Substitutions in a minibinder against a Crocinitomicaceae HTH luxR-type protein

The target is an HTH luxR-type domain-containing protein from a Crocinitomicaceae bacterium.

Target sequence: MEAQLPKRQKQVLKLMLAGYTQQEICKLLNLHTNTVSCYKKIIMEKWDAENMVELVLESIKRGYLEIEEEK

Starting binder sequence: MSAAEKEEAFDIAFETADILNEVLDLAQMKGSRRGMRLYNRVFSKLENNIPGSPDVLLEILEEARRLLKEVEAQ

Predicted complex (target, then binder):
């Protein structure tokens, strides 16, 4: 709970996890490509994620993404 | 580097990217070739310092803030 990402970083993360392309994120947030690329690098470095799979796993671990396992 | 220092560095880097986005917006709107050239220089410094120390990133942030003021004044 206390380790939540700042609002802007959280916004970018959620779009990444929803599967939006970098170009789509640029349009949605009205940001230049370089800016979005930089945001993604910062978030991935912050969580030591080297690829999207690791980012997803870390997001689940930190409570930013839930896997539905209830059967 | 301590966890607190890492967190500070990432926050500084994120803010620097925000400022540089505005710099590029303004430089393009004003047709400032100098603004776009300086943007590329400062952005390259930021990108090369992710990850990086808070001290180095703060200097880049201040450079980005000065550039924003320069482009705003054009």
């Amino acid at each position: 709970m206390e380790a939540q990402l700042p609002k802007r970083q959280k916004q970018v993360l959620k779009l990444m996890l929803a599967g939006y392309t970098q170009q789509e994120i640029c349009k949605l947030l009205n940001l230049h490509t370089n800016t979005v690329s930089c945001y993604k690098k910062i978030i991935m470095e912050k969580w030591d994620a080297e690829n999207m799979v690791e980012l997803v796993l870390e997001s689940i671990k930190r409570g930013y993404l839930e896997i539905e396992e209830e059967k | 580097m301590s966890a607190a220092e890492k967190e500070e560095a990432f926050d500084i880097a994120f803010e620097t990217a925000d400022i540089l986005n505005e710099v590029l917006d303004l430089a393009q709107m004003k047709g400032s070739r100098r603004g776009m050239r300086l943007y590329n220089r400062v952005f390259s410094k930021l990108e090369n310092n992710i990850p990086g120390s808070p001290d180095v990133l703060l200097e880049i942030l201040e450079e980005a803030r000065r550039l924003l003021k320069e482009v705003e004044a054009q």

All structures here are computed models, and the binding outcomes drawn from them are predictions, not measurements.

1. A13Y/F14V changes the binder's first helix, where A13 rests against target I42 and F14 against target R8, Q9, Y39 and I42. Predicted affinity is far lower than for the starting design, which remains the current lead. Y13 still meets target I42, but V14 reaches only target P6 and Q9, and binder A17 and D18 also lose contacts. Shifting bulk from position 14 to 13 may disturb how the helix sits.

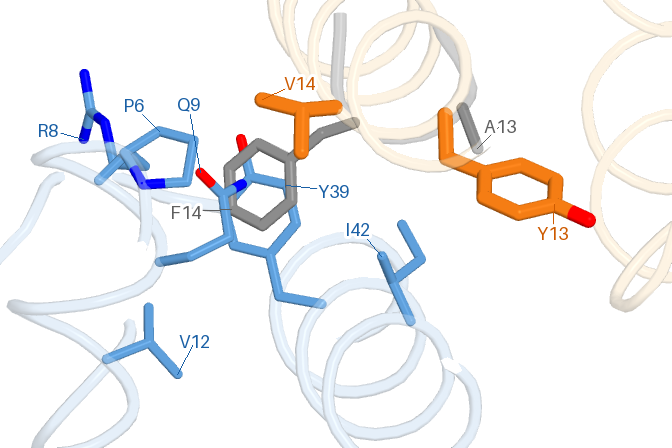
A13Y/F14V near target P6, R8, Q9, Y39 and I42, with old side chains gray, new ones orange and target residues blue. Here and below, any dashes link polar atoms that lie close in one sampled model; some don't hold up in repeat predictions, and the text doesn't count them.

2. D25E lengthens a first-helix acid that lies against target H32 and hydrogen-bonds to it. Predicted affinity is essentially unchanged, and the substitution is not kept. E25 retains the hydrogen bond without the packing, suggesting that the close fit matters little.

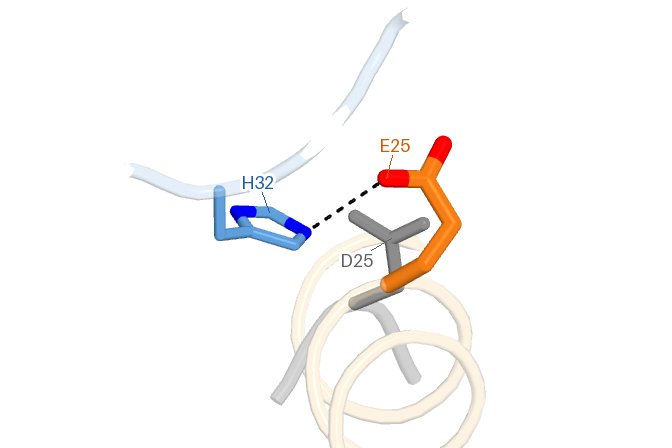
D25E beside target H32.

3. F10Y/D25T alters that same partner of target H32 along with F10, a first-helix ring lying across target I42, E45 and K46. The mutant performs on a par with the current lead in silico and is set aside. Y10 keeps the ring's contacts and adds a hydrogen bond to the backbone of target E45, while T25 still bonds to target H32. The added bond may only repay the cost of taking a hydroxyl out of water.

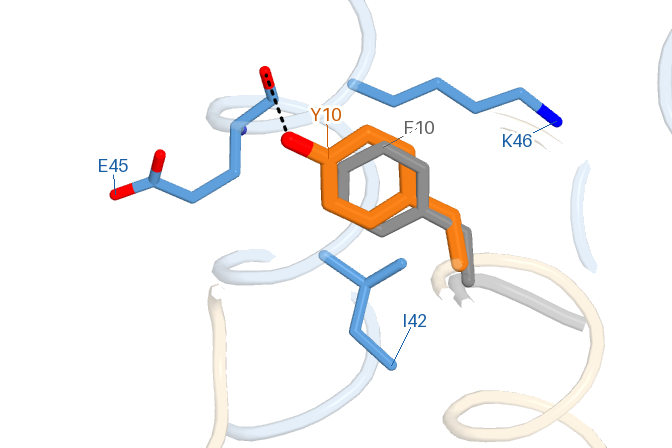
F10Y with target I42, E45 and K46.

4. F10H puts a smaller, more polar ring where phenylalanine meets target I42, E45 and K46. The substitution is computed to be neutral, so F10 stays. H10 holds on to target I42 and K46 but not E45, a contact that appears dispensable.

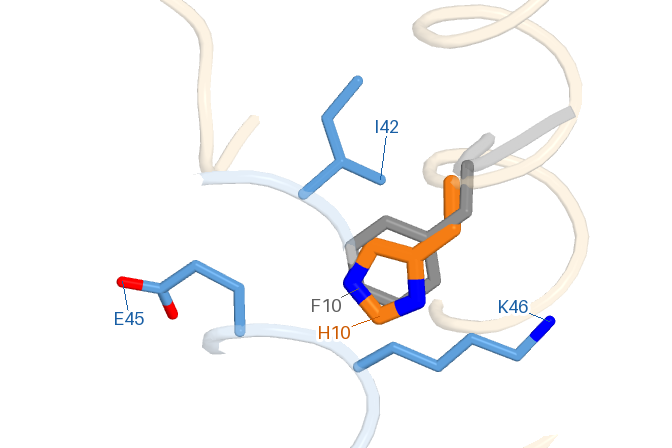
F10H with target I42, E45 and K46.

5. E7D/D11E exchanges acids on the first helix: E7 forms a salt bridge with target K46, and D11 only grazes target P6, Q9 and K46. Predicted binding holds steady, and neither substitution is adopted. The shorter D7 loses the bridge, while E11 remains at the fringe of target P6 and Q9. The bridge seems to contribute little in this setting.

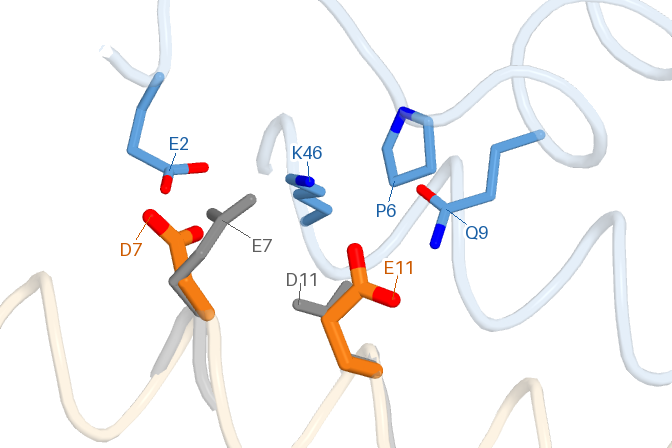
E7D/D11E near target E2, P6, Q9 and K46.

6. N21L/I50W touches two separate sites. N21, on the first helix, contacts target L31 and hydrogen-bonds to target T35 and the H32 backbone; I50, in a loop, sits against target K41 and I42, with a backbone hydrogen bond to K41. The mutant is a far poorer predicted binder and is dropped. Its position on the target is too uncertain to read contacts from. Leucine cannot make asparagine's side-chain hydrogen bonds and tryptophan may crowd the loop, so either could be responsible.

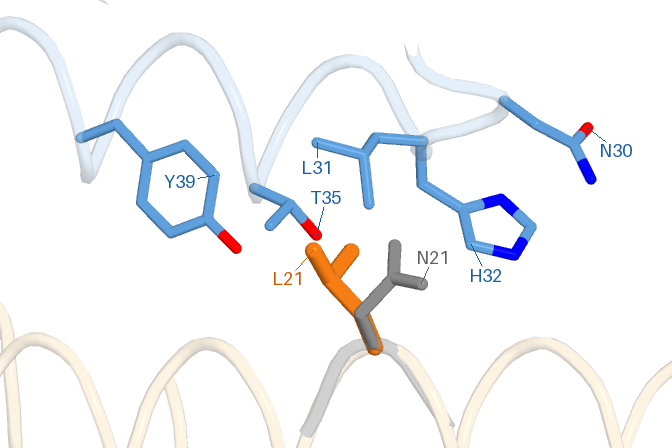
N21L, superimposed on the current lead's pose, with target L31, H32, T35 and Y39.

7. D11M/A13Q replaces the acid skimming target P6, Q9 and K46 and the alanine touching target I42. Predicted affinity is higher, and this mutant becomes the current lead. M11 settles against target P6 and Q13 keeps the I42 contact, while binder F14 trades target R8 and Y39 for L5, P6 and I43. Binder F10 lets go of target I42. More nonpolar contact around the proline plausibly helps, though neither substitution can be credited alone.

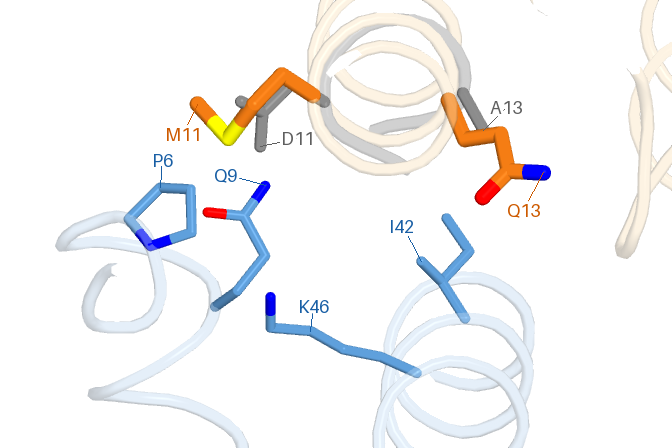
D11M/A13Q with target P6, Q9, I42 and K46.

8. L24A/Y39F trims a first-helix leucine that leans on target H32 and removes the hydroxyl from binder Y39, which hydrogen-bonds from the second helix to target N34. The pair is predicted to impair binding and is rejected. A24 still touches target H32, but F39 hardly reaches target N34. The missing hydrogen bond is a likely cause, though the smaller residue at 24 may contribute.

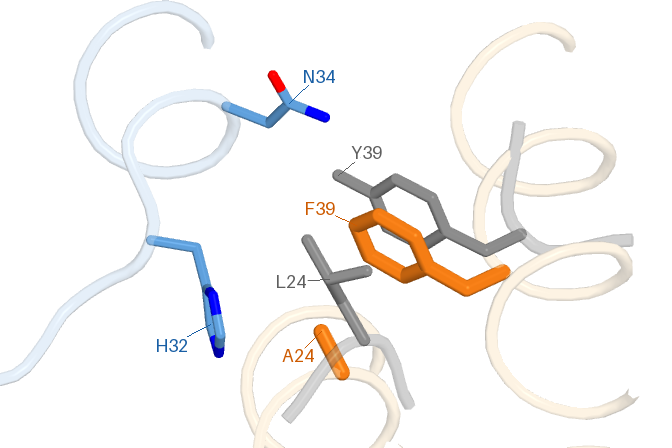
Binder L24A/Y39F with target H32 and N34.

9. F14V, now alone, removes a ring that in the current lead contacts target L5, P6, Q9, I42 and I43. Predicted affinity stays about level, and F14 is retained. V14 touches only target Q9, but binder F10 picks up target P6 and I42, perhaps compensating. This points to A13Y or the combination as the problem in mutant 1, although the background differs.

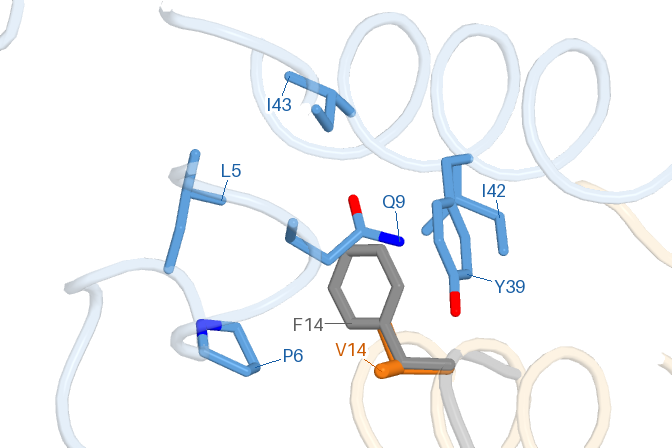
F14V among target L5, P6, Q9, I42 and I43.

10. M11F places an aromatic ring where methionine lies against target P6. The mutant underperforms in silico, so M11 stays. F11 keeps the proline contact and adds target A3, so the contacts do not explain the result. A flexible chain may simply fit here more easily than a rigid ring.

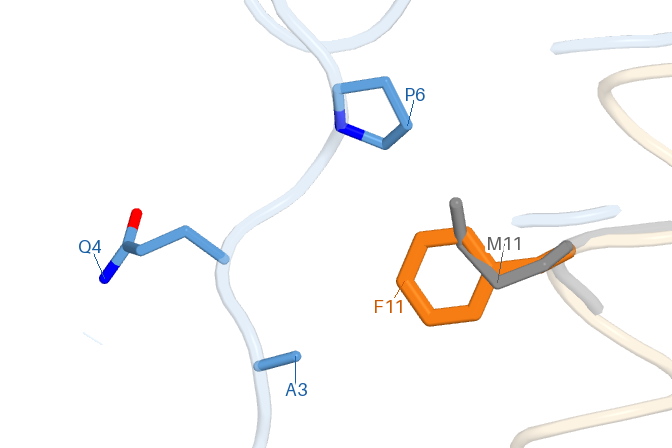
M11F near target A3, Q4 and P6.

11. E7A/L24Q removes the acid paired with target K46 and makes the leucine beside target H32 polar. Predicted affinity is lower, and the current lead stands. A7 merely brushes target E2, Q24 still meets target H32, and binder F10 and F14 rearrange their contacts. Since mutant 5 loses the salt bridge at no apparent cost, the cause may be the loss of negative charge at 7 or of nonpolar surface at 24.

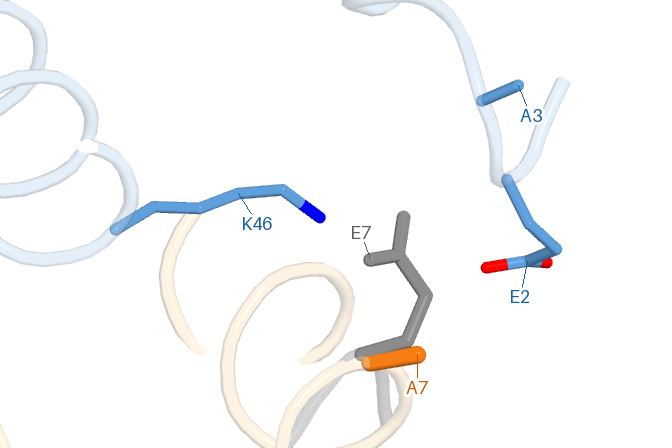
E7A near target E2, A3 and K46.

12. F14L offers an aliphatic side chain to the patch of target L5, P6, Q9, I42 and I43. It makes no clear difference to predicted binding and is not carried forward. L14 keeps target P6, Q9 and I42, while binder F10 gains target L5 and I42. As with valine, the neighboring ring seems to cover for a smaller residue.

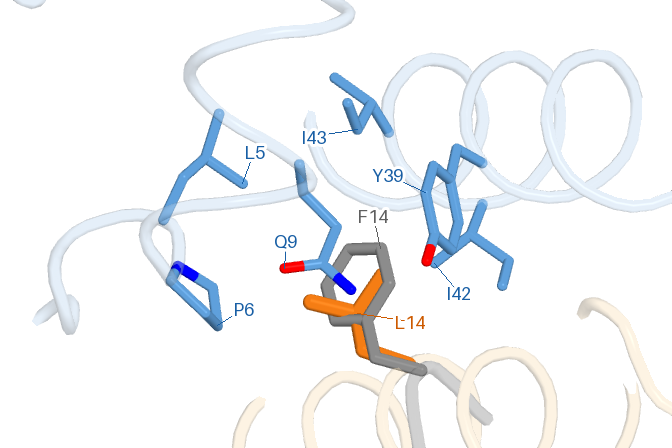
F14L among target L5, P6, Q9, I42 and I43.

13. N21S/Y39H changes two hydrogen-bonding binder residues: N21, linked to target H32 and T35, and Y39, linked to target N34. The combination is computed to be unfavorable and is discarded. Both new residues make only glancing contact, and the backbone hydrogen bond between binder D25 and target H32 disappears. Though polar, these side chains are probably too short to reach the same partners.

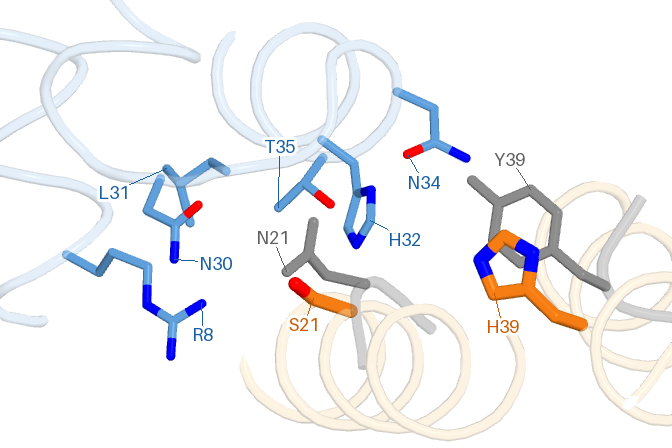
Binder N21S/Y39H with target R8, H32, N34 and T35.

14. F10L/E47S replaces the ring resting on target E45 and K46 and a second-helix glutamate that has a backbone hydrogen bond to target K41. Predicted affinity is much lower, and neither substitution is kept. L10 contacts target I42 and K46 and S47 preserves the backbone bond, so the contacts hardly account for so large a drop. Position 10 may need a ring, or the charge of E47 may matter near the target's lysine.

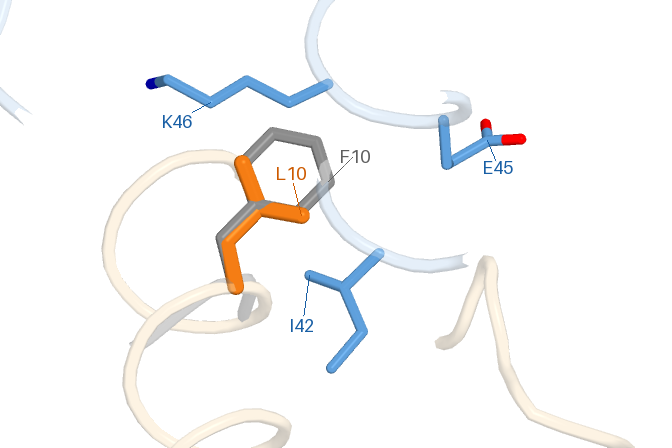
F10L with target I42, E45 and K46.

15. Y39R swaps the binder tyrosine that hydrogen-bonds to target N34 for a long, positively charged residue. This substitution alone is predicted to impair binding severely, and the tyrosine stays. No reliable bound arrangement emerges. Arginine may lack the ring's shape and rigidity, or its charge may be unwelcome on a target face that carries several basic residues.

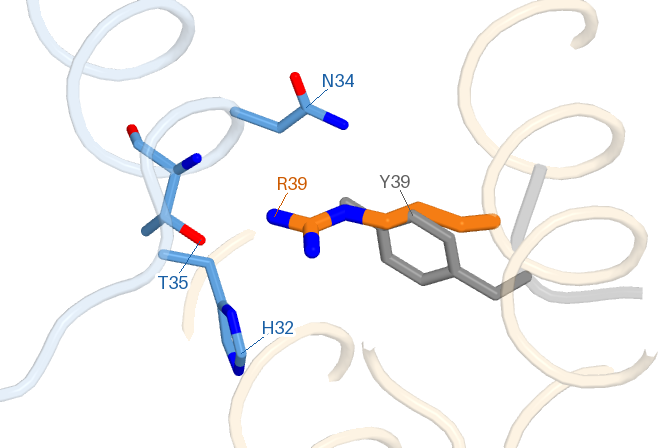
Binder Y39R, superimposed on the current lead's pose, with target H32, N34 and T35.

16. D18I/F43N reverses the polarity of two sites: D18, on the first helix, hydrogen-bonds to target Q9 and Y39, and F43, on the second, covers target N34 and C38. The mutant underperforms badly in silico and is abandoned. It cannot be placed on the target with any certainty. Isoleucine cannot supply those hydrogen bonds and asparagine offers little nonpolar surface, so both may contribute.

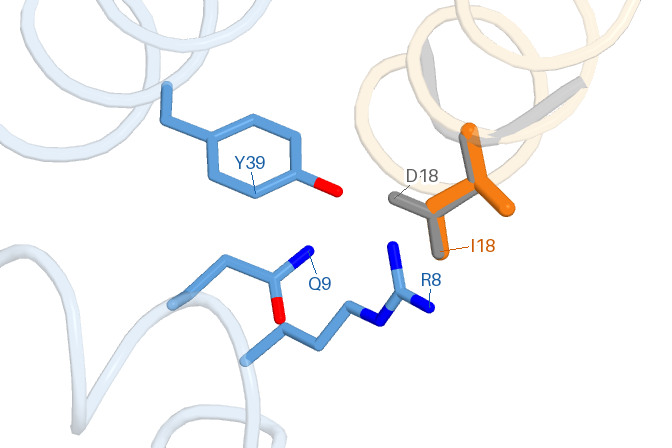
D18I with target R8, Q9 and Y39.

17. F14Y/A17E adds a hydroxyl to the ring nestled among target L5, P6, Q9, I42 and I43, and replaces a first-helix alanine that abuts target Y39. The result is a much poorer predicted binder, leaving the current lead in place. The modeled complex is too uncertain to show new contacts. Forcing a charged glutamate into an alanine's space is a plausible cause, but burying the hydroxyl could also be costly.

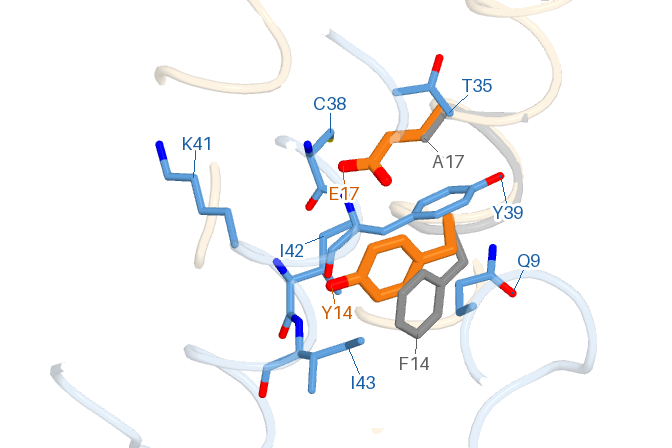
F14Y/A17E, superimposed on the current lead's pose, with target Q9, C38, Y39, I42 and I43.

18. K6R changes a first-helix lysine that has no lasting contact with the target. The mutant outperforms the current lead in silico and takes its place. R6 comes just within reach of target E45, K46 and D48. Such light contact does not establish a cause, but arginine's broad charged group may interact better with the two acids.

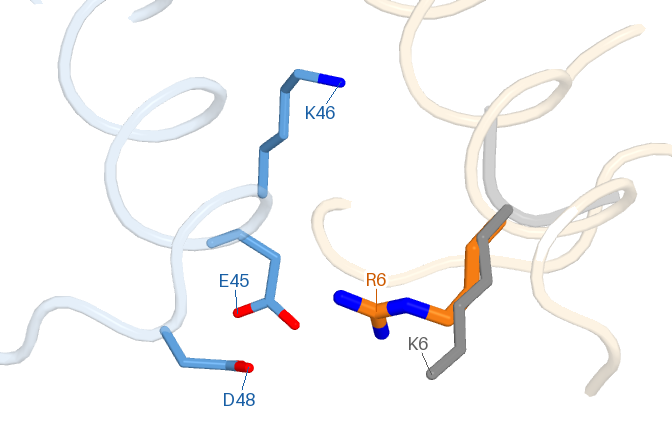
K6R near target E45, K46 and D48.

19. N21V/F43M replaces the asparagine bonded to target H32 and T35 and the ring over target N34 and C38. The pair is computed to be strongly unfavorable and is not adopted. V21 contacts target R8, L31 and Y39 instead, while M43 keeps the ring's partners and adds target T35. Binder Y39 gains contacts, but binder M11, D18 and D25 lose some. The interface may shift without the asparagine's hydrogen bonds, though the effect of F43M cannot be separated out.

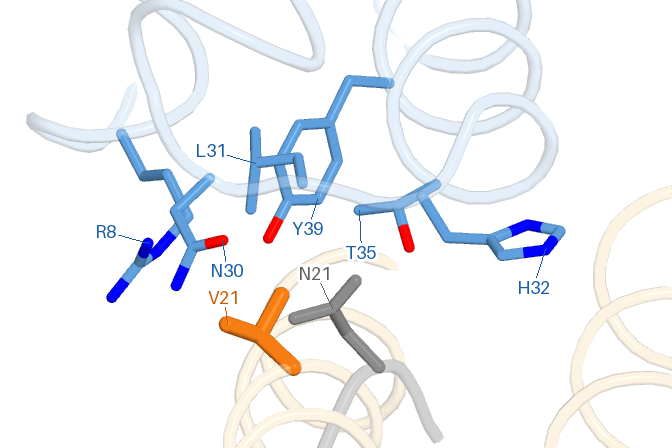
N21V with target R8, L31, H32, T35 and Y39.

The best design overall is mutant 18, which carries K6R/D11M/A13Q. Its predicted affinity is far higher than that of the starting design, and its interface is modeled with confidence.

Final binder sequence: MSAAEREEAFMIQFETADILNEVLDLAQMKGSRRGMRLYNRVFSKLENNIPGSPDVLLEILEEARRLLKEVEAQ

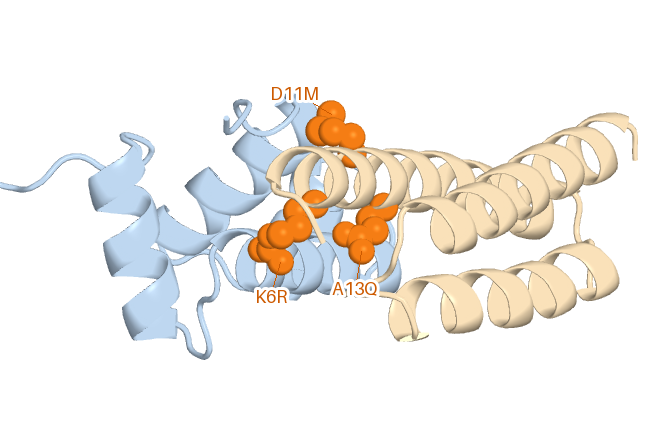
The whole final complex, with the target pale blue, the binder pale orange and the K6R/D11M/A13Q side chains as orange spheres.

The predictions favor a binder whose first helix lays nonpolar side chains across target L5, P6, I42 and I43 and alongside E45 and K46. Binder position 10 accepts phenylalanine, tyrosine or histidine, while 14 accepts phenylalanine, leucine or valine once M11 and Q13 are present. That pair is favored together, as is arginine at 6 near target E45 and D48.

Along the rest of the site, the predictions favor keeping the polar partners: binder D18 for target R8, Q9 and Y39, binder N21 for target H32 and T35, and binder Y39 for target N34. Position 25 tolerates aspartate, glutamate or threonine, each able to hydrogen-bond to target H32. The best model also keeps acids at 7 and 47, a small residue at 17, and nonpolar L24, F43, L46, I50 and P51, though these are either untested or changed only in pairs, as are D18 and N21.

The clearest things to avoid, by these predictions, are arginine at binder position 39 and phenylalanine at 11. The paired substitutions also argue, less directly, against tyrosine at 13, glutamate at 17, nonpolar residues at 18 or 21, and removing the rings at 10 or 43.